# Fitting an antibody to a charged, uneven surface on a YlxR family protein

The binding site on this YlxR family protein from Eubacteriales poses a mixed chemical problem. Long, flexible lysine and arginine side chains lie alongside glutamates, cysteines, aromatic rings and exposed backbone. An antibody Fv that covers this surface strips water from polar groups and must offer something in return. The structures and binding effects described here come from computational prediction, and none has been measured.

Target sequence: MIYLEMTKNKTFERKCVACRSFHNKYEMLRLAKTEEGVFIDKDQKIQGRGSYVCNNEECINHAIEKNLFKKSLKCNIDNETLEELRNVKKE

Starting Fv: VH: QVQLQQSGPRLVRPSQTLSLTCAISGDSISKFATYLSWIRQSPSRGLEWLGRTSYISSWRNDYAVSVKSRITVNPDTSRNQFTLQLNSVTPEDTALYYCAREDYADEPTHIWGQGTLVTVSS VL: QSALTQPASVSGSPGQSITISCTGTSSDGGVSNDFSWYQQHPDKAPKVLLYENDERLSGVSSRFSGSKSGNTASLTISGLQAEDQADYHCSSEGRSNTIVFGGGTKLTVL

Backbone model:
């Protein structure tokens, strides 16, 4: 017998670096680490290590102010990228 | 400094509701990324996380599967406290009950209350 | 059938290093889970040492360190001291936003 629910329910959940709760990743913003640096991954298709934040002002501002992406991705993030993140429109 | 003070009855009869209160001094409970939990401890089962209420931009609750049908955790911002209600108790709910606060808004802190021993018996 | 398995007891001599393991199943303690560690002396509430696998809380000695590999988290205590004699618990938070504890480990300092 195949338990399809067991294979489907967990693939979309990611932990927010700011509020530290699991949410559907498509309700979140992803930063991806590449050889060229860290980028906002709007389509969530960039290969490599990523970090997620809830797409709301409180979580985004907390992650930037406490430098949580640097810790999660283990690299520095350009200020220009962080400011771009603050200005991403929510759906 | 933040302190947690527990209060509530030490004896509850089977089938009744166990109600405990955890009062917090030194900081607000409605602070971003704050988690307010109830944990119990017994010789037979060790530590058991029961559930929490948490404040991000609004209040959210998460409960252990084992008690989900019987548990409620409520914040009371006007008194800066939060409560545990556990319905339909049995002697198996006899334990030392702790409240705890996790705060991630600034430097992370994890603080536990002193514990309240609750006995469920006739 | 605890979701997290810890050894019942461990021992060490002053100055030595010891490691306490905490192993979950793939359903409860998978690679995405966050482990925490707690120290509990007799008749006291547990004190949190580490969260998120290896993050030490302010005021916790650097002699306490943590790691995770697969479904197993480890607490290492270096430079063992008499006051380290206590019960040690682990917990895991998974994708369900719920927490489970291990059975606890009694550390004896010889």
């Amino acid at each position: 017998m195949i338990y399809l629910e067991m294979t489907k329910n967990k693939t979309f959940e990611r932990k927010c670096v700011a509020c530290r709760s699991f949410h559907n990743k498509y309700e979140m913003l992803r930063l991806a680490k590449t050889e060229e640096g860290v980028f906002i991954d709007k389509d969530q298709k960039i290969q490599g290590r990523g970090s997620y934040v809830c797409n709301n002002e409180e979580c985004i501002n907390h992650a930037i102010e406490k430098n949580l992406f640097k810790k999660s991705l283990k690299c520095n993030i350009d200020n220009e990228t962080l400011e771009e993140l603050r200005n991403v429109k929510k759906e | 400094q933040v302190q947690l003070q527990q209060s509530g009855p030490r004896l509850v009869r089977p089938s009744q509701t166990l109600s405990l209160t955890c009062a917090i001094s030194g900081d607000s409970i409605s602070k971003f990324a704050t988690y307010l939990s109830w944990i119990r401890q017994s010789p037979s089962r060790g530590l058991e996380w029961l559930g929490r209420t948490s404040y991000i931009s609004s209040w959210r609750n998460d409960y252990a599967v084992s008690v989900k049908s019987r548990i409620t955790v409520n914040p009371d911002t006007s008194r800066n406290q939060f409560t545990l209600q556990l319905n339909s108790v049995t002697p198996e709910d006899t334990a030392l009950y702790y409240c705890a606060r996790e705060d991630y808004a600034d430097e992370p802190t994890h603080i536990w209350g002193q514990g309240t021993l609750v006995t469920v018996s006739s | 059938q605890s979701a997290l398995t810890q050894p019942a007891s461990v021992s060490g001599s002053p100055g030595q290093s010891i490691t306490i393991s905490c192993t979950g199943t793939s359903s409860d303690g998978g690679v995405s889970n966050d482990f925490s560690w707690y120290q509990q002396h007799p008749d006291k509430a547990p004190k949190v040492l580490l969260y998120e696998n290896d993050e030490r809380l302010s005021g916790v000695s650097s002699r306490f360190s943590g790691s995770k590999s697969g479904n197993t988290a480890s607490l290492t205590i270096s430079g063992l001291q008499a006051e380290d004699q206590a019960d040690y618990h682990c917990s895991s938070e998974g994708r369900s936003n719920t927490i489970v504890f291990g059975g606890g480990t009694k550390l004896t300092v010889l």

Residues are numbered sequentially along each chain, without an antibody numbering scheme, and binder residues are labelled heavy or light.

At the start, heavy F32 rests against target E58, C59 and H62 on a helix. Heavy Y35 hydrogen-bonds to target S21 and the C19 backbone, heavy I56 touches target C19, heavy Y104 lies against target R20, and heavy D106 pairs with target K66. Light D34, E52 and E55 form salt bridges among target K15, R20 and K71, while light R95 and N97 contact target F22. Each mutant is made from, and compared with, the incumbent, the best design so far.

## The heavy-chain loops around the target helix and strand

Heavy F32R/A105L is predicted to bind about as well as the starting design. In CDR-H1, arginine gives up the ring's contacts with target C59 and H62 and forms a salt bridge with target E58. In CDR-H3, leucine reaches target A18, C19 and H62, where alanine only grazed target H62 and K66. Gains may offset losses, but the pose also shifts and neither substitution is tested alone. Neither is kept.

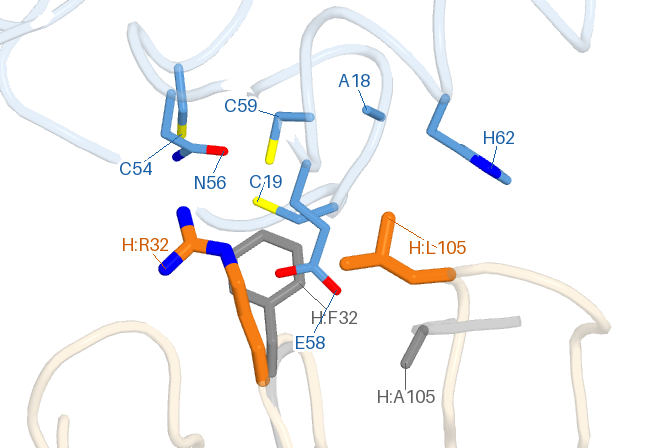
Heavy F32R/A105L near target A18, C19, E58, C59 and H62, with the old binder laid onto the new pose, old side chains in gray, new ones in orange and target residues in blue. Throughout, dashed lines are the polar contacts of just the one model drawn; the text goes by what most predictions agree on, which may be fewer bonds.

With heavy S54Y, predicted binding is essentially unchanged. The CDR-H2 serine has no steady contact, and the much longer tyrosine only brushes target S21. There seems to be room for a ring, but little for it to do in this setting. Serine stays.

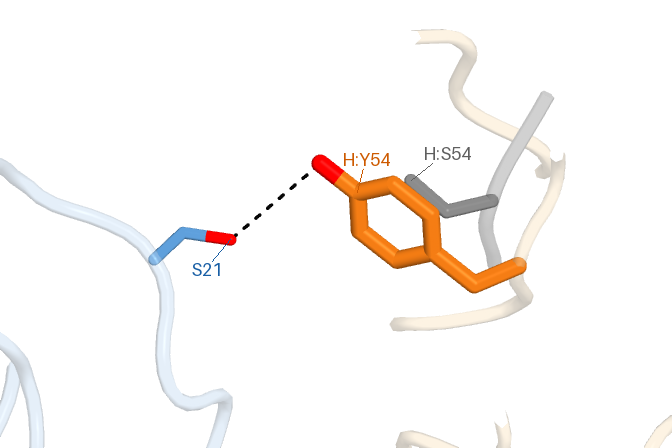
Heavy S54Y beside target S21.

Heavy E107G is expected to be neither a stronger nor a weaker binder. This CDR-H3 position makes no lasting contact as glutamate or glycine. Light S32 gains a contact with target F22 to no evident benefit, and the starting design remains the incumbent.

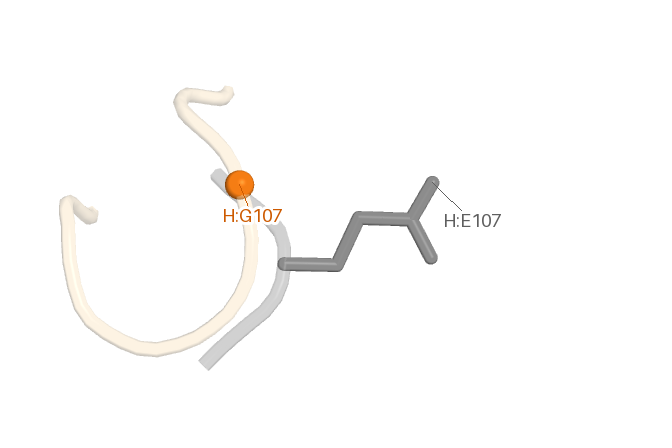
Heavy E107G, with no target residue close enough to be drawn.

Heavy A105D/E107G is predicted to bind better. Aspartate turns alanine's glancing contact with target H62 into a hydrogen bond, a natural pairing of carboxylate and histidine, while the glycine stays out of contact. Heavy S57 also meets target E58, and light E55 loses its salt bridge to target K71. Since heavy E107G alone changed little, the aspartate is the likely source of the gain, though it may need the glycine's flexibility. Both substitutions are carried forward.

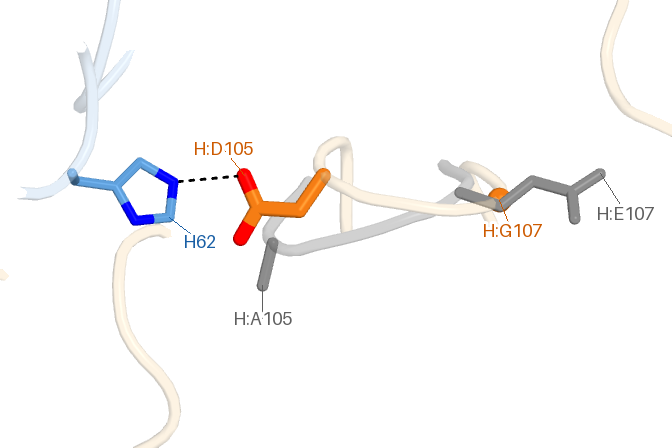
Heavy A105D/E107G near target H62, with the old binder laid onto the new pose.

Heavy K31E is a poorer predicted binder than this new incumbent. Neither side chain holds a target contact from this CDR-H1 position. Elsewhere, target K15 exchanges its salt bridge to light E52 for one to light E93. These contacts do not clearly explain the loss, and lysine is retained.

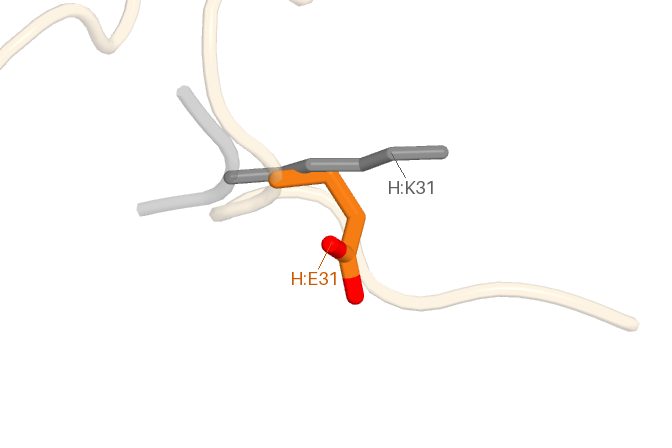
Heavy K31E, with no target residue near enough to appear.

## Around target C19, R20 and S21

The heavy Y35L/S57R pair is predicted to destabilize the complex. Leucine lacks tyrosine's hydroxyl and loses the hydrogen bonds to target S21 and the C19 backbone. Arginine keeps serine's contact with target E58 and extends to target N56, but forms no salt bridge, and the pose moves. The missing hydrogen bonds are a plausible cause, although the two effects cannot be separated. Both substitutions are dropped.

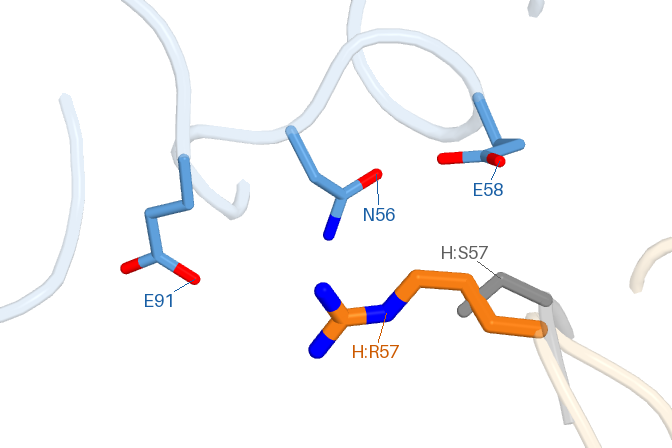
Heavy S57R with target N56, E58 and E91.

Heavy Y104D leaves predicted binding about level. The ring lay against target R20, whereas aspartate only skims target R20 and H62, and light E52 loses its salt bridge to that arginine. New contacts may compensate: the heavy A33 backbone hydrogen-bonds to target R20, and heavy Y35 leans against it. An acid placed near an arginine does not guarantee a salt bridge. The incumbent stands.

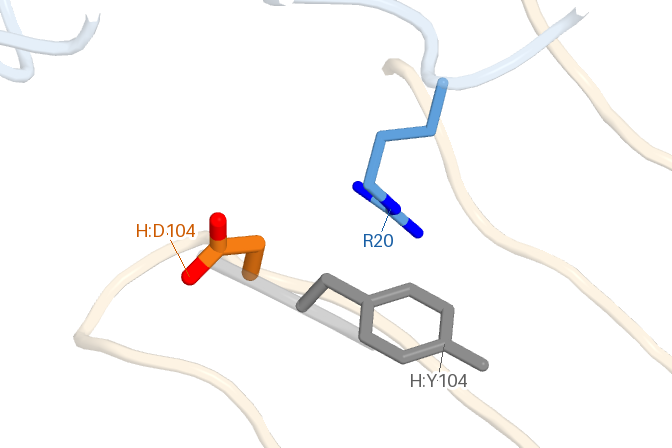
Heavy Y104D next to target R20.

The heavy Y35K mutant is predicted to bind more tightly. In place of tyrosine's bonds to target C19 and S21, lysine lies along target R20 and hydrogen-bonds to its backbone, while heavy A33 settles against target C19. A cation beside an arginine may look unpromising, but backbone carbonyls are good acceptors for an ammonium group, and lysine's flexible reach probably helps it find one. This mutant becomes the incumbent.

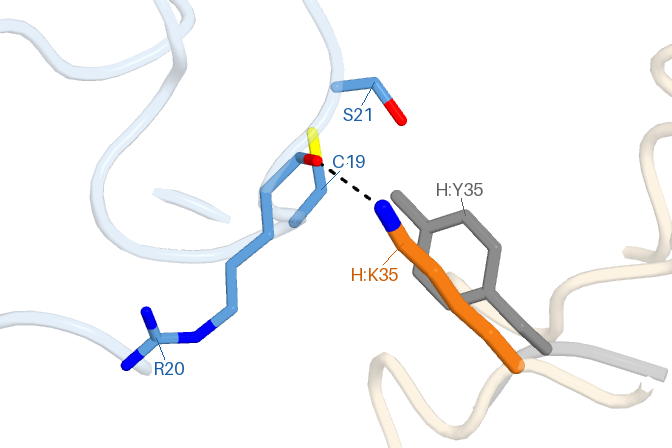
Heavy Y35K with target C19, R20 and S21.

Heavy Y104K is predicted to bind more weakly. Lysine keeps only a marginal contact with target R20, and heavy A33 leaves target C19, although light E55 regains its salt bridge to target K71. Aspartate was tolerated here in the previous incumbent, so losing the ring is unlikely to be the whole explanation. Positive charge near target R20, with no backbone bond to repay it, is a likelier cost. Tyrosine stays.

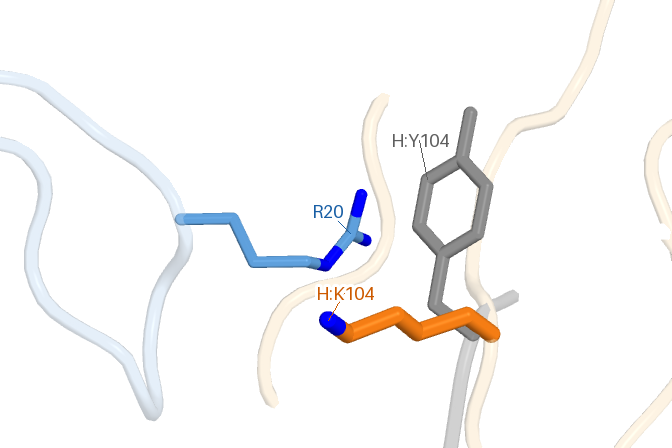
Heavy Y104K beside target R20.

## CDR-L1 and CDR-H2, flanking the strand

For light D28S/S32G, the prediction is no real change in binding. Light position 28 has no steady contact before or after. Glycine removes the hydrogen bond from light S32 to the target E13 backbone and leaves a faint contact with target F22. That bond appears dispensable, at least in this pairing, and the mutant is set aside.

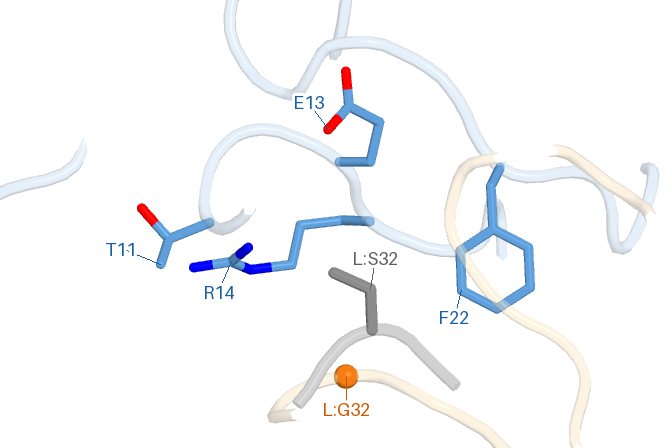
Light S32G among target T11, E13, R14 and F22.

Heavy S54Y, made on the present incumbent, is predicted to stabilize the complex. Where serine had no partner, tyrosine now hydrogen-bonds to target S21. Heavy K35 also trades its packing against target R20 for a hydrogen bond to the target C19 backbone.

The same substitution was neutral when heavy Y35 was bonded to target S21. A reasonable inference is that heavy Y35K freed that serine for a new partner, though the CDR-H3 substitutions also distinguish the two backgrounds. A substitution's value can depend on its neighbours. Heavy Y54 joins the incumbent.

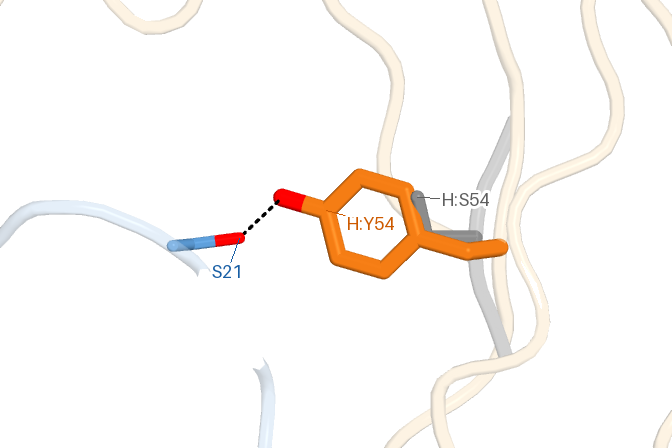
Heavy S54Y and target S21.

Heavy I56V is an equally good predicted binder. Valine, shorter by a carbon, replaces isoleucine's packing against target C19 with slight contacts to target C19 and C59. The position seems to tolerate modest trimming, but with nothing gained, isoleucine remains.

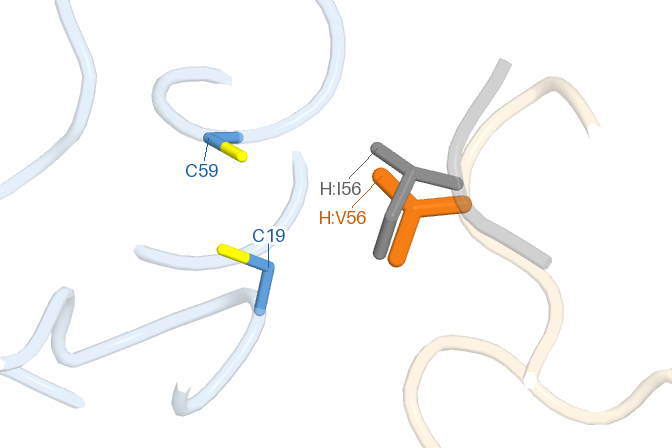
Heavy I56V near target C19 and C59.

## CDR-H1 and the target cysteines

Heavy K35Q/H110G is expected to be a weaker binder. Glutamine, shorter and uncharged, loses lysine's hydrogen bonds to the target C19 and R20 backbone and scarcely reaches target C19. Heavy position 110 has no steady target contact in either form. The lost bonds are the simplest explanation, although glycine could affect CDR-H3 indirectly. Neither substitution is adopted.

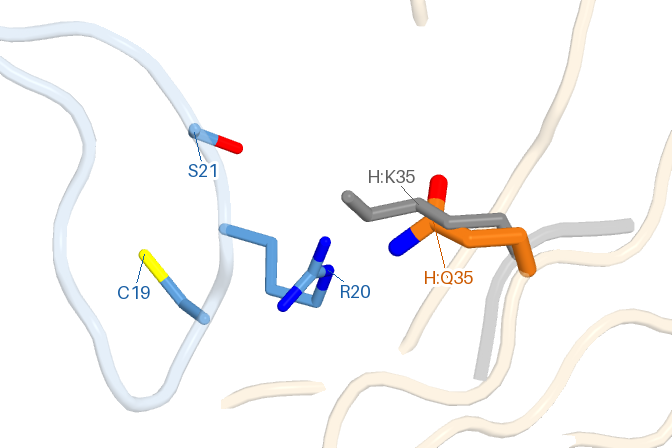
Heavy K35Q with target C19, R20 and S21.

With heavy F32M, the Fv is predicted to bind worse. Phenylalanine in the incumbent spans target A18, E58, C59 and H62. Methionine covers much of that patch, exchanging target E58 for C19, while heavy A33 loses its hold on target C19. New hydrogen bonds from heavy K35 and S57 do not make up the difference. A broad, rigid ring may fit here better than a flexible chain, and phenylalanine is kept.

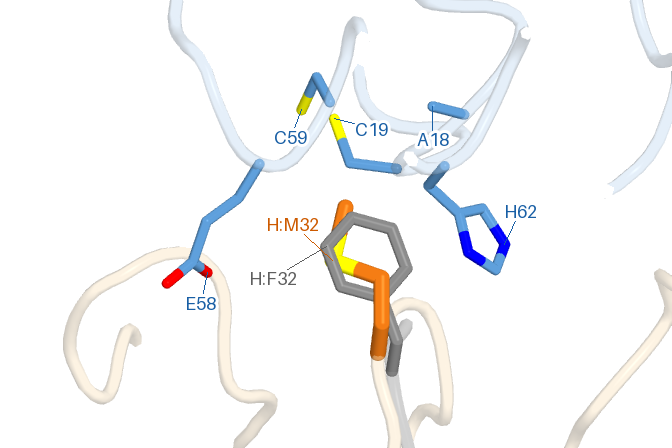
Heavy F32M against target A18, C19, E58, C59 and H62.

## The basic side chains around target K15 and R20

Heavy Y104K/D106K is predicted to bind far more weakly. Heavy K104 contacts target R20, as tyrosine did, but brings its charge close to target K15. Heavy K106 loses aspartate's slight contact with target K66, and light E52 loses its salt bridge to target K15. Together the substitutions make CDR-H3 much more positive opposite a basic surface, so repulsion probably contributes, consistent with heavy Y104K alone. The incumbent is unchanged.

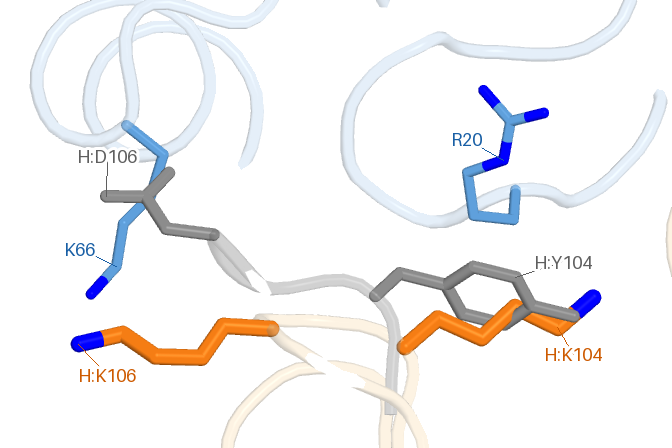
Heavy Y104K/D106K with target R20 and K66.

Light E52K is predicted to destabilize the complex severely. The CDR-L2 glutamate bridges target K15 and R20, whereas lysine finds no stable partner, and the binder shifts on the target. The reversal removes attraction and introduces like charge at the same spot, which likely explains the size of the loss. Glutamate is retained.

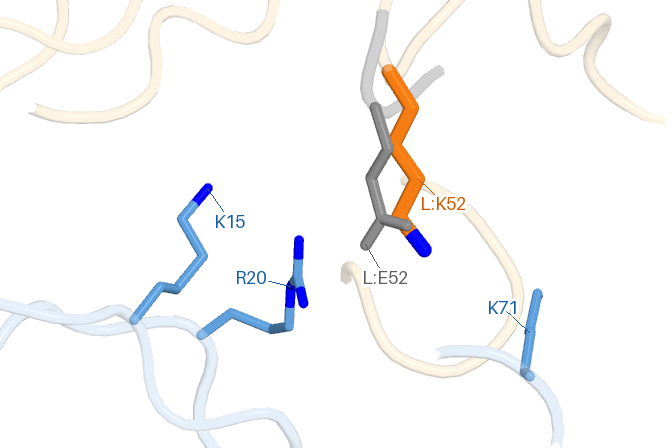
Light E52K with target K15, R20 and K71.

## The first loop of each chain

Light S27T makes no appreciable difference to predicted binding. Neither serine nor threonine engages the target from this part of CDR-L1, so the extra methyl group presumably has nothing to act on. It is not carried forward.

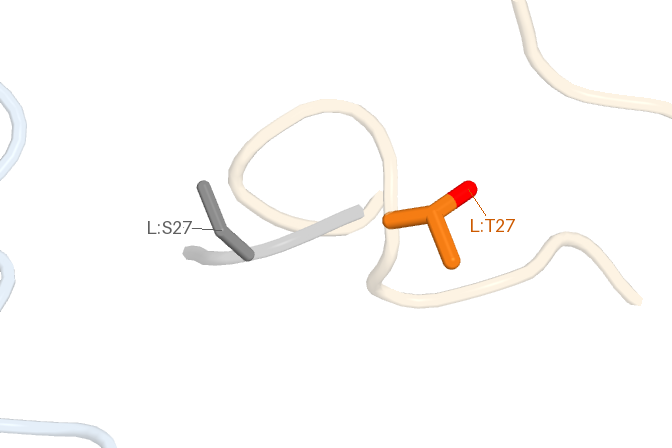
Light S27T, with the old binder laid onto the new pose and no target residue close enough to be drawn.

Heavy F32T gives a poorer predicted binder. Of the ring's contacts with target A18, E58, C59 and H62, threonine retains only the last. Heavy I56 picks up target E58 and C59, but heavy A33 again loses target C19. The small side chain probably covers too little of this patch, and phenylalanine stays.

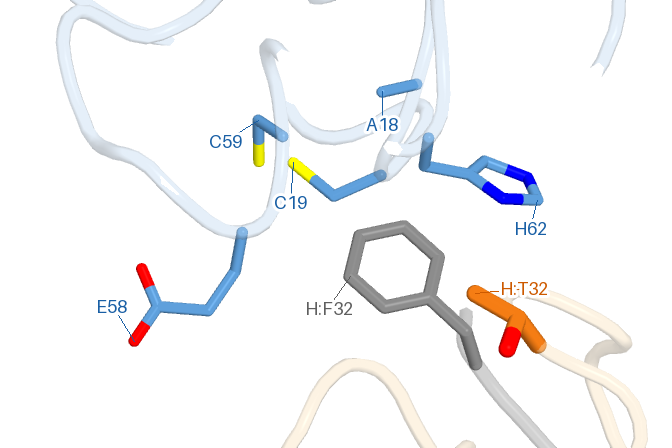
Heavy F32T near target A18, C19, E58, C59 and H62.

## The interface as a whole

The best design overall carries heavy Y35K/S54Y/A105D/E107G and an unchanged light chain. It is predicted to bind far better than the starting Fv, and its interface is modelled with confidence.

Final Fv: VH: QVQLQQSGPRLVRPSQTLSLTCAISGDSISKFATKLSWIRQSPSRGLEWLGRTYYISSWRNDYAVSVKSRITVNPDTSRNQFTLQLNSVTPEDTALYYCAREDYDDGPTHIWGQGTLVTVSS VL: QSALTQPASVSGSPGQSITISCTGTSSDGGVSNDFSWYQQHPDKAPKVLLYENDERLSGVSSRFSGSKSGNTASLTISGLQAEDQADYHCSSEGRSNTIVFGGGTKLTVL

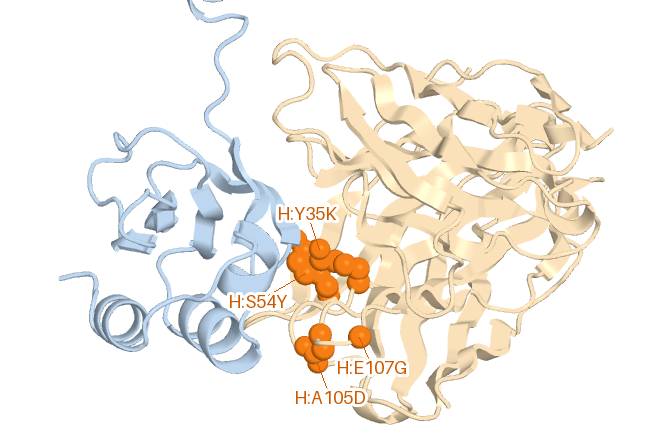
The whole final complex, with the target in pale blue, the binder in pale orange and side chains that differ from the start as orange spheres.

The predictions favor acidic side chains opposite the target's basic ones. Light E52, paired with target K15 and R20, has the clearest support. In the final model, light D34 and E93 also pair with target K15, and light E55 with target K74, though these positions were not varied. Aspartate is favored at heavy 105 alongside glycine at heavy 107. It ends up against target K66, so its earlier hydrogen bond to target H62 may not be its whole contribution.

Along target C19 to S21, the predictions favor long hydrogen-bond donors: lysine at heavy 35 for the backbone and, with it, tyrosine at heavy 54 for the serine. Against the helix, they prefer phenylalanine at heavy 32 to methionine or threonine, while arginine broke even in its one test, with heavy A105L.

The changes to avoid are those that give up the backbone bonds from heavy 35, remove the heavy 32 ring without compensation, or put lysine at light 52 or heavy 104, the latter especially together with heavy D106K. Making the binder more acidic everywhere is no answer either, as heavy K31E suggests. What the predictions favor is charge matched to its immediate partner: carboxylates for the target's basic side chains, and an ammonium group where it can reach exposed backbone.